The target is DsrC, a sulfur relay protein from Polaribacter, and the site is a mostly helical surface bordered by loops. The binder is an antibody Fv whose heavy chain (HC) and light chain (LC) are each numbered sequentially.

Target sequence: MKEQLQKTDELTIQLNDEGYLTNFEQWTIEVGELIAEKHDIELTATHWDILSWIQEQFKAKKELTLEGIIETGIATTKDLEELFTKKPLKISTKIAGIPMPKNRL

Starting design: VH: EVQLVQSGAEVKKPGSSVKVSCKASGGTISIYIISWVRQAPGQGLEWMGGIWAVFGLTNYAQKFQGRVTITADESTSTAYMELSSLRSEDTAVYYCARYRFTSYDDGPSWGQGTLVTVSS VL: NFMLTQPHSVSESPGKTVTISCTRSSGSIGKSDVYWYQQRPGSAPTTVIYRNSERPSGVPDRFSGSIDSSSNSASLTISGLKTEDEADYYCQSFDYRSLYGVFGGGTKLTVL

Here is the predicted structure of the unmutated complex.
């Protein structure tokens, strides 16, 4: 990755009516921050650790569940709710730019 | 708990390249930030660059831009740093460090270091 | 695009307390996380403080880290000094967005 990814021009983000990014290939750190800002979340290093796991699971075509995040030991349920508010799987997947998990949010 | 094991010492001539490896013995590598840091004899720690492979991100200190390439191979849990157009001033110990950010994190883990000597 | 300034050296007697400062030249010290590393000659650095004030397992609680917004600095405090604490100490400001891990110049701690 070259430094240009962090110097993108002001880009029009295309979200669907439910607030999800319409194309994962549009996603950048800056896009994730813009989505988080819409939810009044300032992303910290801890947020990014969780988001990186979520993106890895998505790229590996693995199911994303709240139970799966907790089983990794990355964060507890309380940590996730403090980081991503009351619907942490829904909000974290939006910020990570991946589709809503198929089974539950 | 995770160990970062680096490749062995190297002696290089000016103008050549070196590629140092950093293998994580008990975990994945792509979801963590891997930083490369060097230390010339008698000097302090100097950040060279880093990679966050899951997000496709790399960045380099301006001093090394154009000479350093950092990559990661998840299938072998190994990160690499390649420094080209070597000069005597590049003689240093090269370290990798792995960052993890959770409430269960225990801080960055450091590799043992790789001495690269550049001499004519 | 900033520097972290540490004192070149500090010294203190066994059993006493020392504080090593790390002052950021521009932008807020609180904008990123501060890390502290101990390094003895011939050895790799080891982490003694991460994310401003957290201690890794095995690091004694006499090591503590803090942030002071008013002086735009971080501090490593070592109480109950032991001769084994004699080492070089580095602060680092880490910005996850750029992956930049800017280091301070290092402080040589002598325990007399």
């Amino acid at each position: 990755m070259k430094e240009q990814l962090q110097k993108t021009d002001e880009l029009t983000i295309q979200l669907n009516d439910e607030g999800y990014l319409t194309n994962f290939e549009q996603w950048t750190i800056e896009v994730g921050e813009l989505i988080a800002e819409k939810h009044d979340i300032e992303l910290t290093a801890t947020h990014w650790d969780i988001l990186s796991w979520i993106q890895e699971q998505f790229k590996a075509k693995k199911e994303l569940t709240l139970e799966g995040i907790i089983e990794t030991g990355i964060a507890t349920t309380k940590d996730l709710e403090e980081l991503f508010t009351k619907k942490p799987l829904k909000i974290s997947t939006k910020i990570a730019g991946i589709p809503m998990p198929k089974n539950r949010l | 708990e995770v160990q970062l094991v680096q490749s062995g010492a190297e002696v290089k001539k000016p103008g050549s390249s070196v590629k140092v490896s950093c293998k994580a013995s008990g975990g994945t590598i792509s979801i963590y930030i891997i930083s490369w840091v060097r230390q010339a004899p008698g000097q302090g720690l100097e950040w060279m660059g880093g990679i966050w492979a899951v997000f496709g991100l790399t960045n380099y200190a301006q001093k090394f831009q154009g000479r350093v390439t950092i990559t990661a191979d998840e299938s072998t849990s190994t990160a690499y740093m390649e420094l080209s157009s070597l000069r005597s001033e590049d003689t240093a110990v090269y370290y990798c460090a792995r960052y993890r950010f959770t409430s269960y994190d225990d801080g960055p883990s450091w590799g043992q270091g790789t001495l690269v000597t550049v001499s004519s | 695009n900033f520097m972290l300034t540490q004192p070149h050296s500090v010294s203190e007697s066994p059993g006493k307390t020392v504080t090593i400062s790390c002052t950021r030249s521009s932008g807020s010290i609180g904008k990123s996380d501060v890390y502290w590393y101990q390094q003895r000659p011939g050895s790799a650095p080891t982490t003694v403080i991460y994310r401003n004030s957290e201690r890794p397992s095995g690091v004694p609680d006499r090591f503590s880290g803090s942030i002071d917004s008013s002086s735009n600095s971080a501090s490593l405090t070592i109480s109950g000094l032991k001769t084994e604490d004699e080492a070089d100490y580095y602060c680092q400001s880490f910005d996850y967005r750029s992956l930049y891990g800017v280091f301070g110049g290092g402080t040589k701690l002598t325990v007399l």

The site centers on the target helix carrying W48, D49, S52, W53 and E56, with W27 and I29 on one flank and T72, I74 and D79 on the other. All structures and binding effects described here come from computation, and none has been measured. Each round edits the baseline, meaning the best design so far.

## Round 1: HC V54 and F55

What happens when HC V54->W and HC F55->V are made together? The valine touches target S52, Q55 and E56 and has a backbone hydrogen bond to K59, while the phenylalanine rests against target W27, W48, L51, S52 and Q55.

The modelled interface deteriorates sharply, and no reliable pose emerges. Crowding at 54 or lost packing at 55 could be responsible.

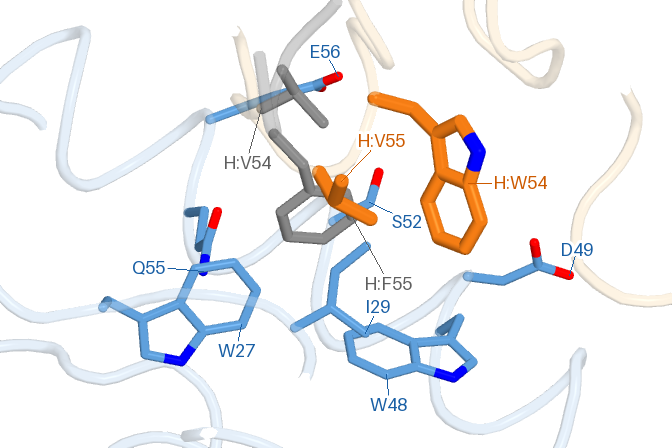
HC V54->W and HC F55->V near target W27, W48, S52 and E56, with old side chains gray, new ones orange and target residues blue. Here and below, any dashes link polar atoms that lie close in one sampled model; a bond that most other predictions lack is treated as absent in the text.

## Round 2: HC V54

How does HC V54->T fare, placing a hydroxyl where valine meets target S52, Q55 and E56?

It brings a predicted gain and becomes the baseline. Threonine keeps the contacts with target S52, Q55 and K59 and hydrogen-bonds to E56, which loses its bond to HC S30. A valine-like shape with a polar tip probably suits these polar neighbors.

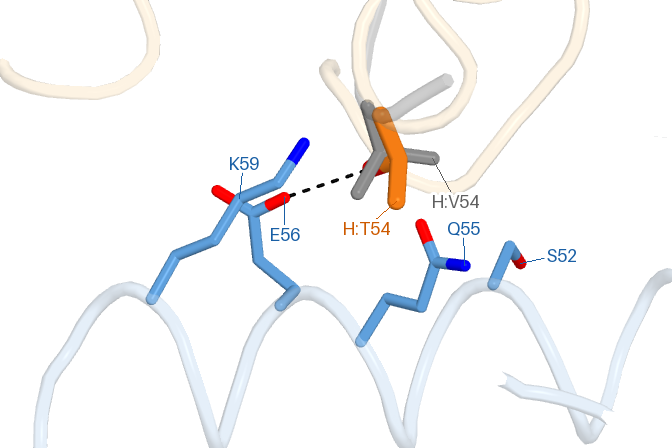
HC V54->T beside target S52, Q55, E56 and K59.

## Round 3: HC I31

HC I31 lies against target S52, W53 and E56, with a backbone hydrogen bond to S52. What does HC I31->N do?

The predicted loss is large, leaving the antibody's placement uncertain. A polar amide is probably a poor substitute for branched hydrocarbon beside target W53.

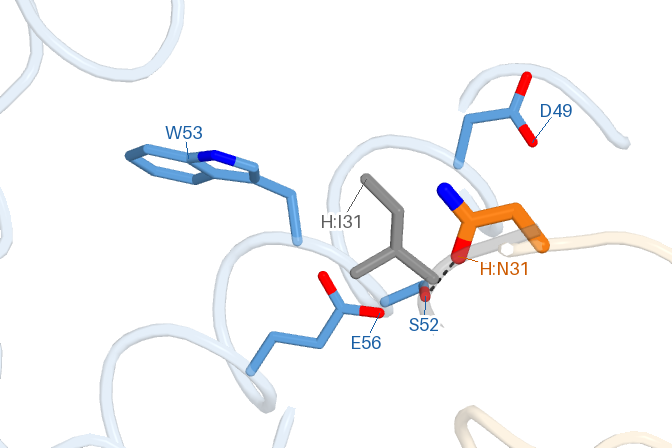
HC I31->N with target D49, S52, W53 and E56.

## Round 4: HC F55

What does HC F55->V do alone, replacing the ring that now contacts target W27, I29, W48, L51, S52 and Q55?

This variant is predicted to bind far more weakly and has no dependable pose. Valine is likely too short to cover this largely hydrophobic patch, which could be enough to explain round 1.

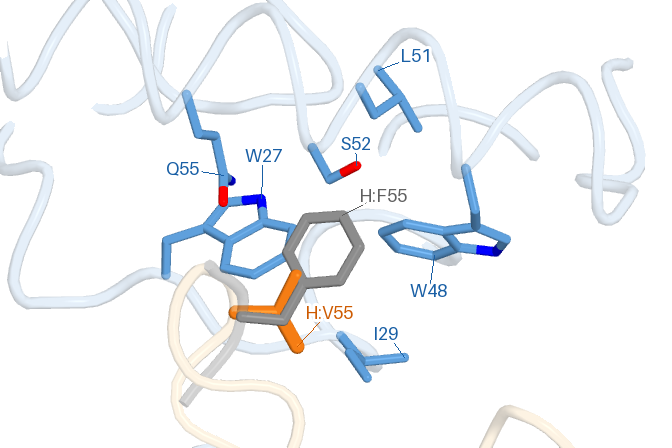
HC F55->V facing target W27, I29, W48 and L51.

## Round 5: HC I31

HC I31->T keeps a branched side chain next to target S52, W53 and E56. How does it compare?

The calculation disfavors it. Threonine holds on to target S52 and E56 but loses W53, and HC W52, S103 and Y104 also shed contacts. Branching may explain why it costs less than asparagine, while isoleucine's extra nonpolar reach seems to matter.

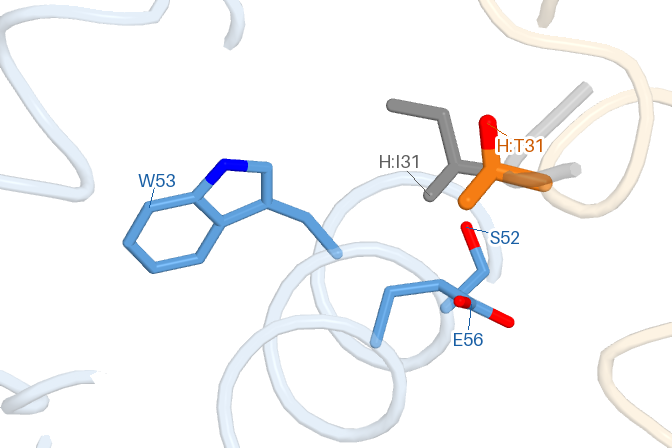
HC I31->T beside target S52, W53 and E56.

## Round 6: HC S30

HC S30 now only grazes target E56. What comes of offering that acid a positive charge with HC S30->K?

The edit is predicted to diminish binding. Lysine does form a salt bridge with target E56, but HC Y104 loses contact with target G73. The ion pair may not repay the cost of shedding water and ordering a flexible side chain.

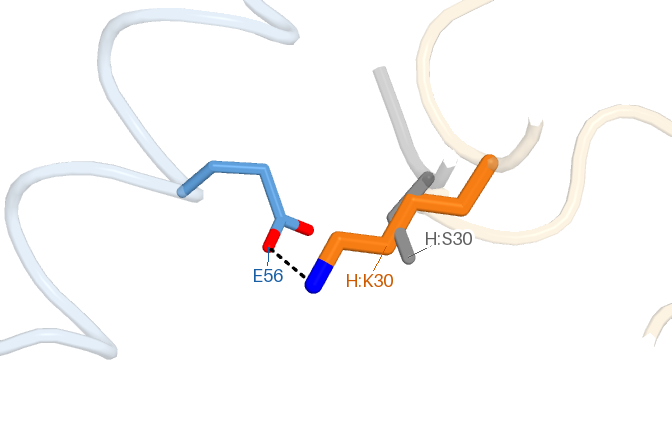
HC S30->K next to target E56.

## Round 7: HC T54

HC T54 sits against target S52 and Q55, with a hydrogen bond to E56 and a backbone one to K59. What follows from HC T54->R?

A large predicted loss follows, with no trustworthy pose. Arginine is probably too long for a position so close to the helix.

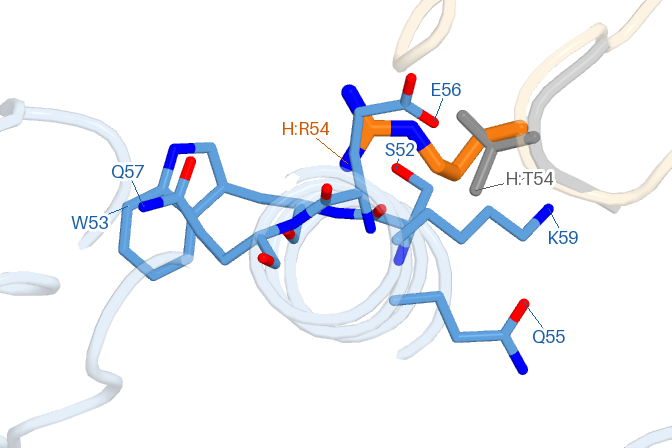
HC T54->R, overlaid on the earlier design's pose, near target S52, Q55, E56 and K59.

## Round 8: LC Y96

LC Y96 contacts target T44, A45 and W48 and hydrogen-bonds to the backbone of L43 and A45. What is the effect of LC Y96->N?

Predicted binding is essentially unchanged, and the baseline keeps tyrosine. Asparagine touches only target A45, but HC W52 gains a hydrogen bond to target S52 and LC R97 meets target I29. These additions may offset the missing ring.

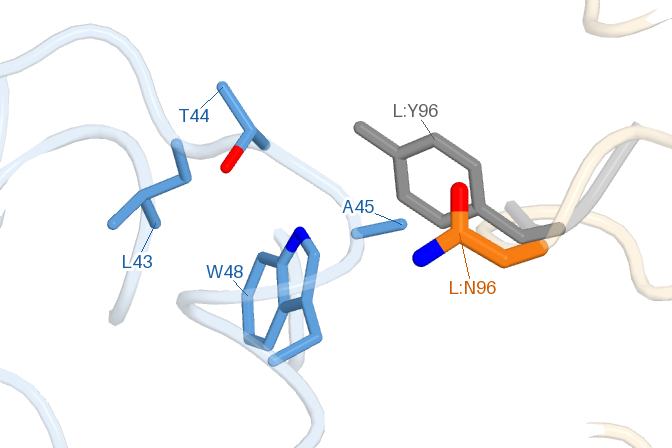
LC Y96->N with target L43, T44, A45 and W48.

## Round 9: HC I31

How does an aromatic ring, through HC I31->Y, compare with isoleucine against target S52, W53 and E56?

It is strongly disfavored by the calculation, which cannot place the antibody with confidence. The rigid ring probably needs more room than this position offers.

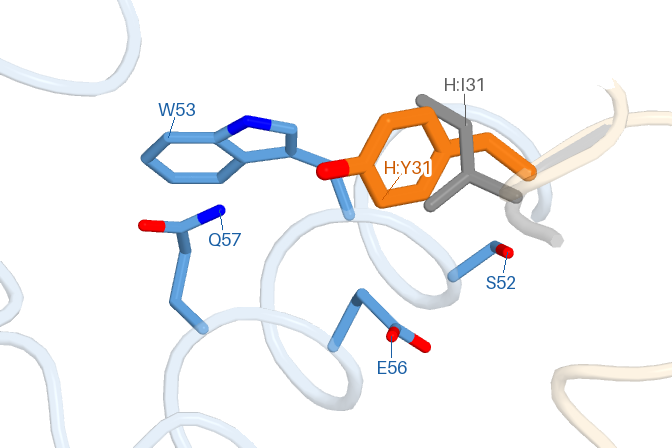
HC I31->Y near target S52, W53, E56 and Q57.

## Round 10: HC F55 and T102

What if HC F55->Q is paired with HC T102->M? The phenylalanine covers the patch around target W27 and W48, and the threonine touches target D49 and I74, with a backbone hydrogen bond to D49.

The pair is predicted to diminish binding greatly, and the pose is unresolved. A polar amide on the hydrophobic patch is a plausible cause, though methionine's share is unknown.

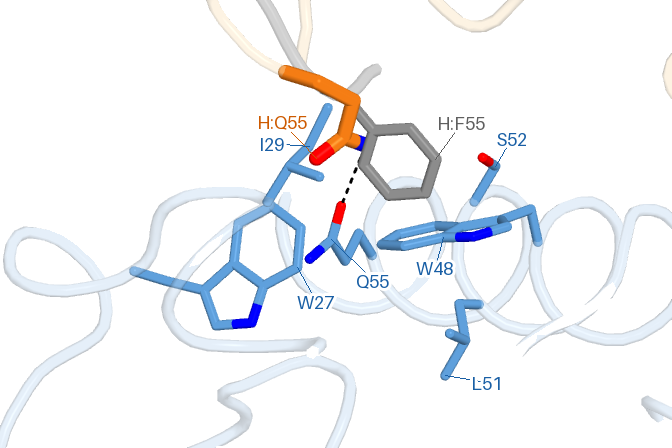
HC F55->Q facing target W27, I29, W48 and L51.

## Round 11: HC I31

HC I31->W puts the largest side chain where isoleucine meets target S52, W53 and E56. What results?

The modelled interface deteriorates severely, with no credible pose. Together with the tyrosine result, this suggests that size limits what fits here, even among hydrophobic residues.

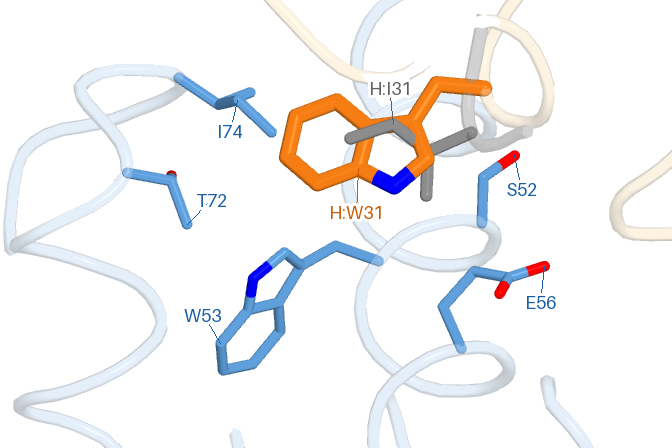
HC I31->W among target S52, W53, E56, T72 and I74.

## Round 12: HC Y32

HC Y32 makes only glancing contact with target D49. What does HC Y32->R change?

The variant is predicted to bind more weakly. Arginine forms a salt bridge with target D49, but HC S103, HC Y104 and LC Y96 lose contacts with target D79, T76 and T44, respectively. Making room for the charge pair may disturb the fit elsewhere.

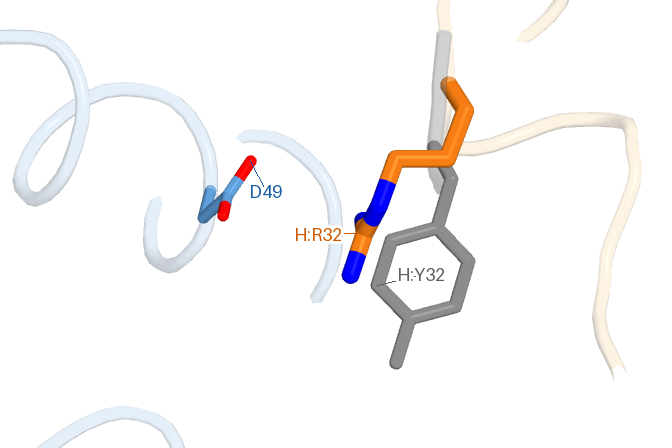
HC Y32->R next to target D49.

## Round 13: HC S103

HC S103 hydrogen-bonds to target D79. What happens when HC S103->L removes its hydroxyl?

The modelled interface improves, and the edit joins the baseline. Leucine lies against target T46 and D79, while HC Y104 leaves target G73 and T76 and hydrogen-bonds to D79. The likely benefit is added packing while the acid still has a polar partner.

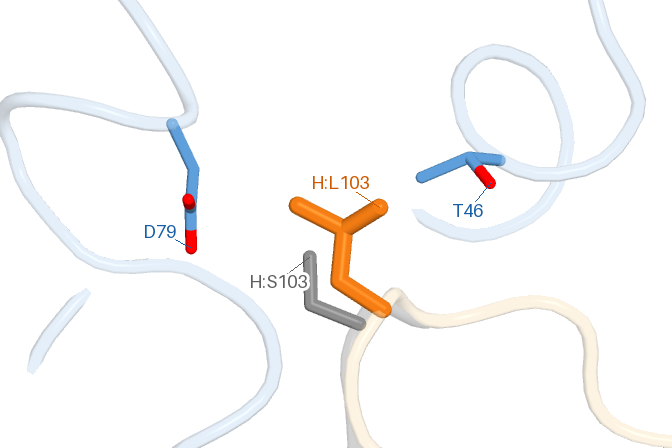
HC S103->L beside target T46 and D79.

## Round 14: HC T54 and LC Y96

How do HC T54->K and LC Y96->W fare together? The threonine engages target S52, Q55, E56 and K59, and the tyrosine now rests on target A45 and W48.

They bring a large predicted loss and no settled pose. Lysine may be too long, as arginine seemed to be in round 7, but neither edit is tested alone.

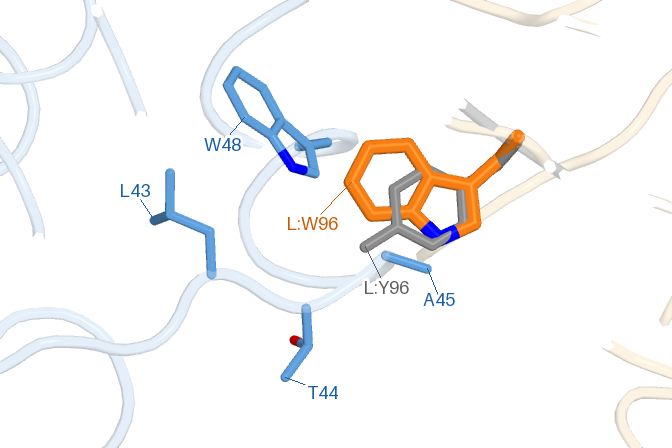
LC Y96->W, overlaid on the earlier design's pose, near target L43, T44, A45 and W48.

## Round 15: HC S30 and A53

HC S30 just brushes target E56, and HC A53 scarcely reaches target K59. What do HC S30->Y and HC A53->Y do together?

They are predicted to boost binding, and both enter the baseline. HC Y30 leans on target E56, whereas HC Y53 finds no consistent target partner. HC Y32 settles against target D49, and new hydrogen bonds link HC T54 to target S52 and HC R100 to the backbone of target T72. Some packing by HC I31, W52 and F55 is lost. The loops may have shifted to a better overall fit, but neither tyrosine can be credited separately.

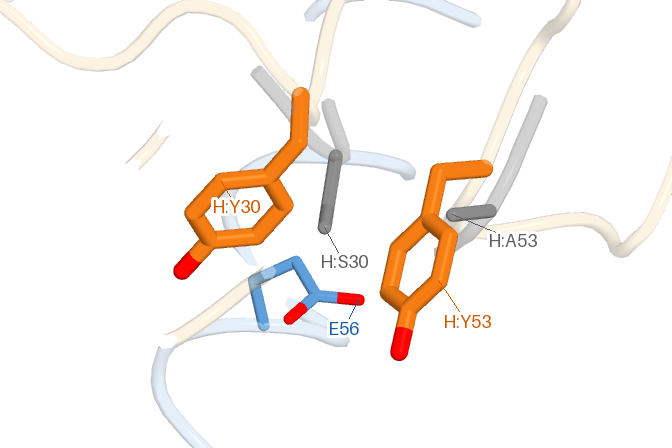
HC S30->Y and HC A53->Y with target E56.

## Round 16: HC F55 and F101

What comes of combining HC F55->Y with HC F101->T? The first ring contacts target W27, I29, W48, L51 and S52. The second residue touches target A45 and D49, with backbone hydrogen bonds to T46 and D49.

The calculation heavily disfavors the pair and gives no reliable pose. Burying a hydroxyl at 55, losing the ring at 101, or both could account for this.

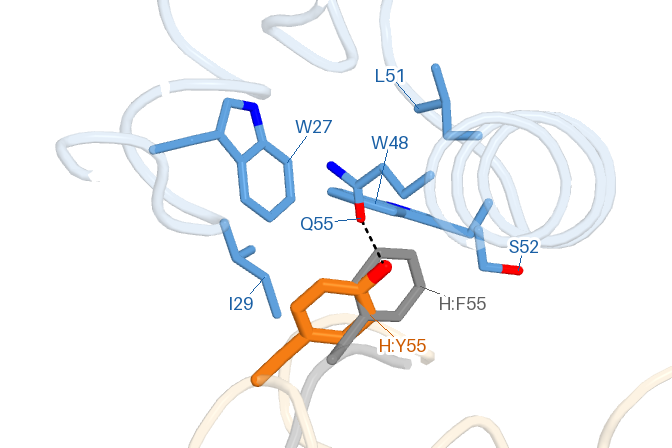
HC F55->Y facing target W27, I29, W48 and L51.

## Round 17: HC R100

HC R100 hydrogen-bonds to the backbone of target T72. How does HC R100->H compare?

The result is a predicted loss. Histidine lacks that bond and only skims target D49, probably because it cannot match arginine's reach.

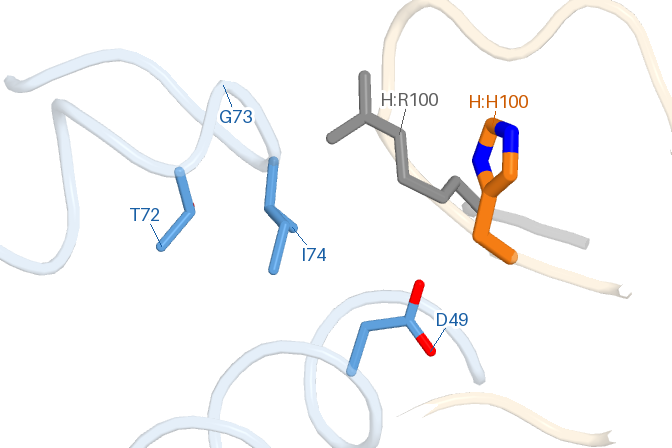
HC R100->H near target D49, T72, G73 and I74.

## Round 18: HC T102

What does HC T102->K do where threonine rests against target I74?

The modelled interface deteriorates, although lysine touches both target G73 and I74. The contacts do not explain this, though a charge beside a nonpolar side chain may be costly.

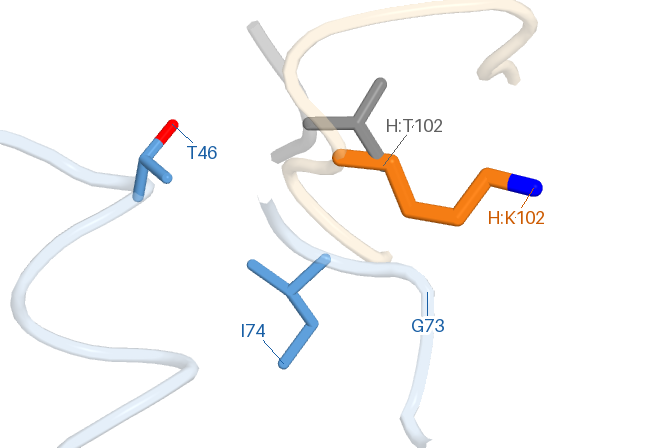
HC T102->K with target T46, G73 and I74.

## The final design and its lessons

The best design is the baseline from round 15, carrying HC S30->Y, A53->Y, V54->T and S103->L. It is predicted to bind far more tightly than the start, with a confidently modelled interface.

Final design: VH: EVQLVQSGAEVKKPGSSVKVSCKASGGTIYIYIISWVRQAPGQGLEWMGGIWYTFGLTNYAQKFQGRVTITADESTSTAYMELSSLRSEDTAVYYCARYRFTLYDDGPSWGQGTLVTVSS VL: NFMLTQPHSVSESPGKTVTISCTRSSGSIGKSDVYWYQQRPGSAPTTVIYRNSERPSGVPDRFSGSIDSSSNSASLTISGLKTEDEADYYCQSFDYRSLYGVFGGGTKLTVL

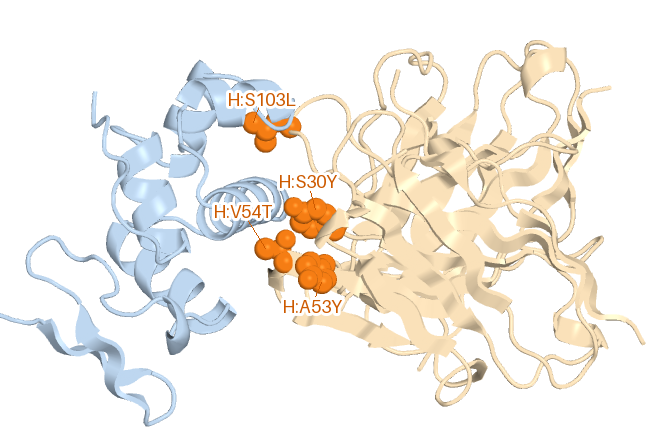
The whole final complex, with the target pale blue, the binder pale orange and side chains that differ from the start as orange spheres.

The predictions favor an interface carried by the heavy chain, with phenylalanine at HC 55 over target W27, I29, W48 and L51, isoleucine at HC 31 against target W53, and a compact, hydrogen-bonding threonine at HC 54. Around this core they favor arginine's reach at HC 100, leucine's packing at HC 103 and the paired tyrosines at HC 30 and 53. LC 96 appears more forgiving, accepting either tyrosine or asparagine.

They argue against shrinking HC 55, putting polar or bulky residues at HC 31, and placing long, charged side chains at HC 54. They also disfavor added positive charge at HC 30, 32 and 102, even where it creates a salt bridge. On this target, side chains that fit the available space appear to count for more than extra charge pairs.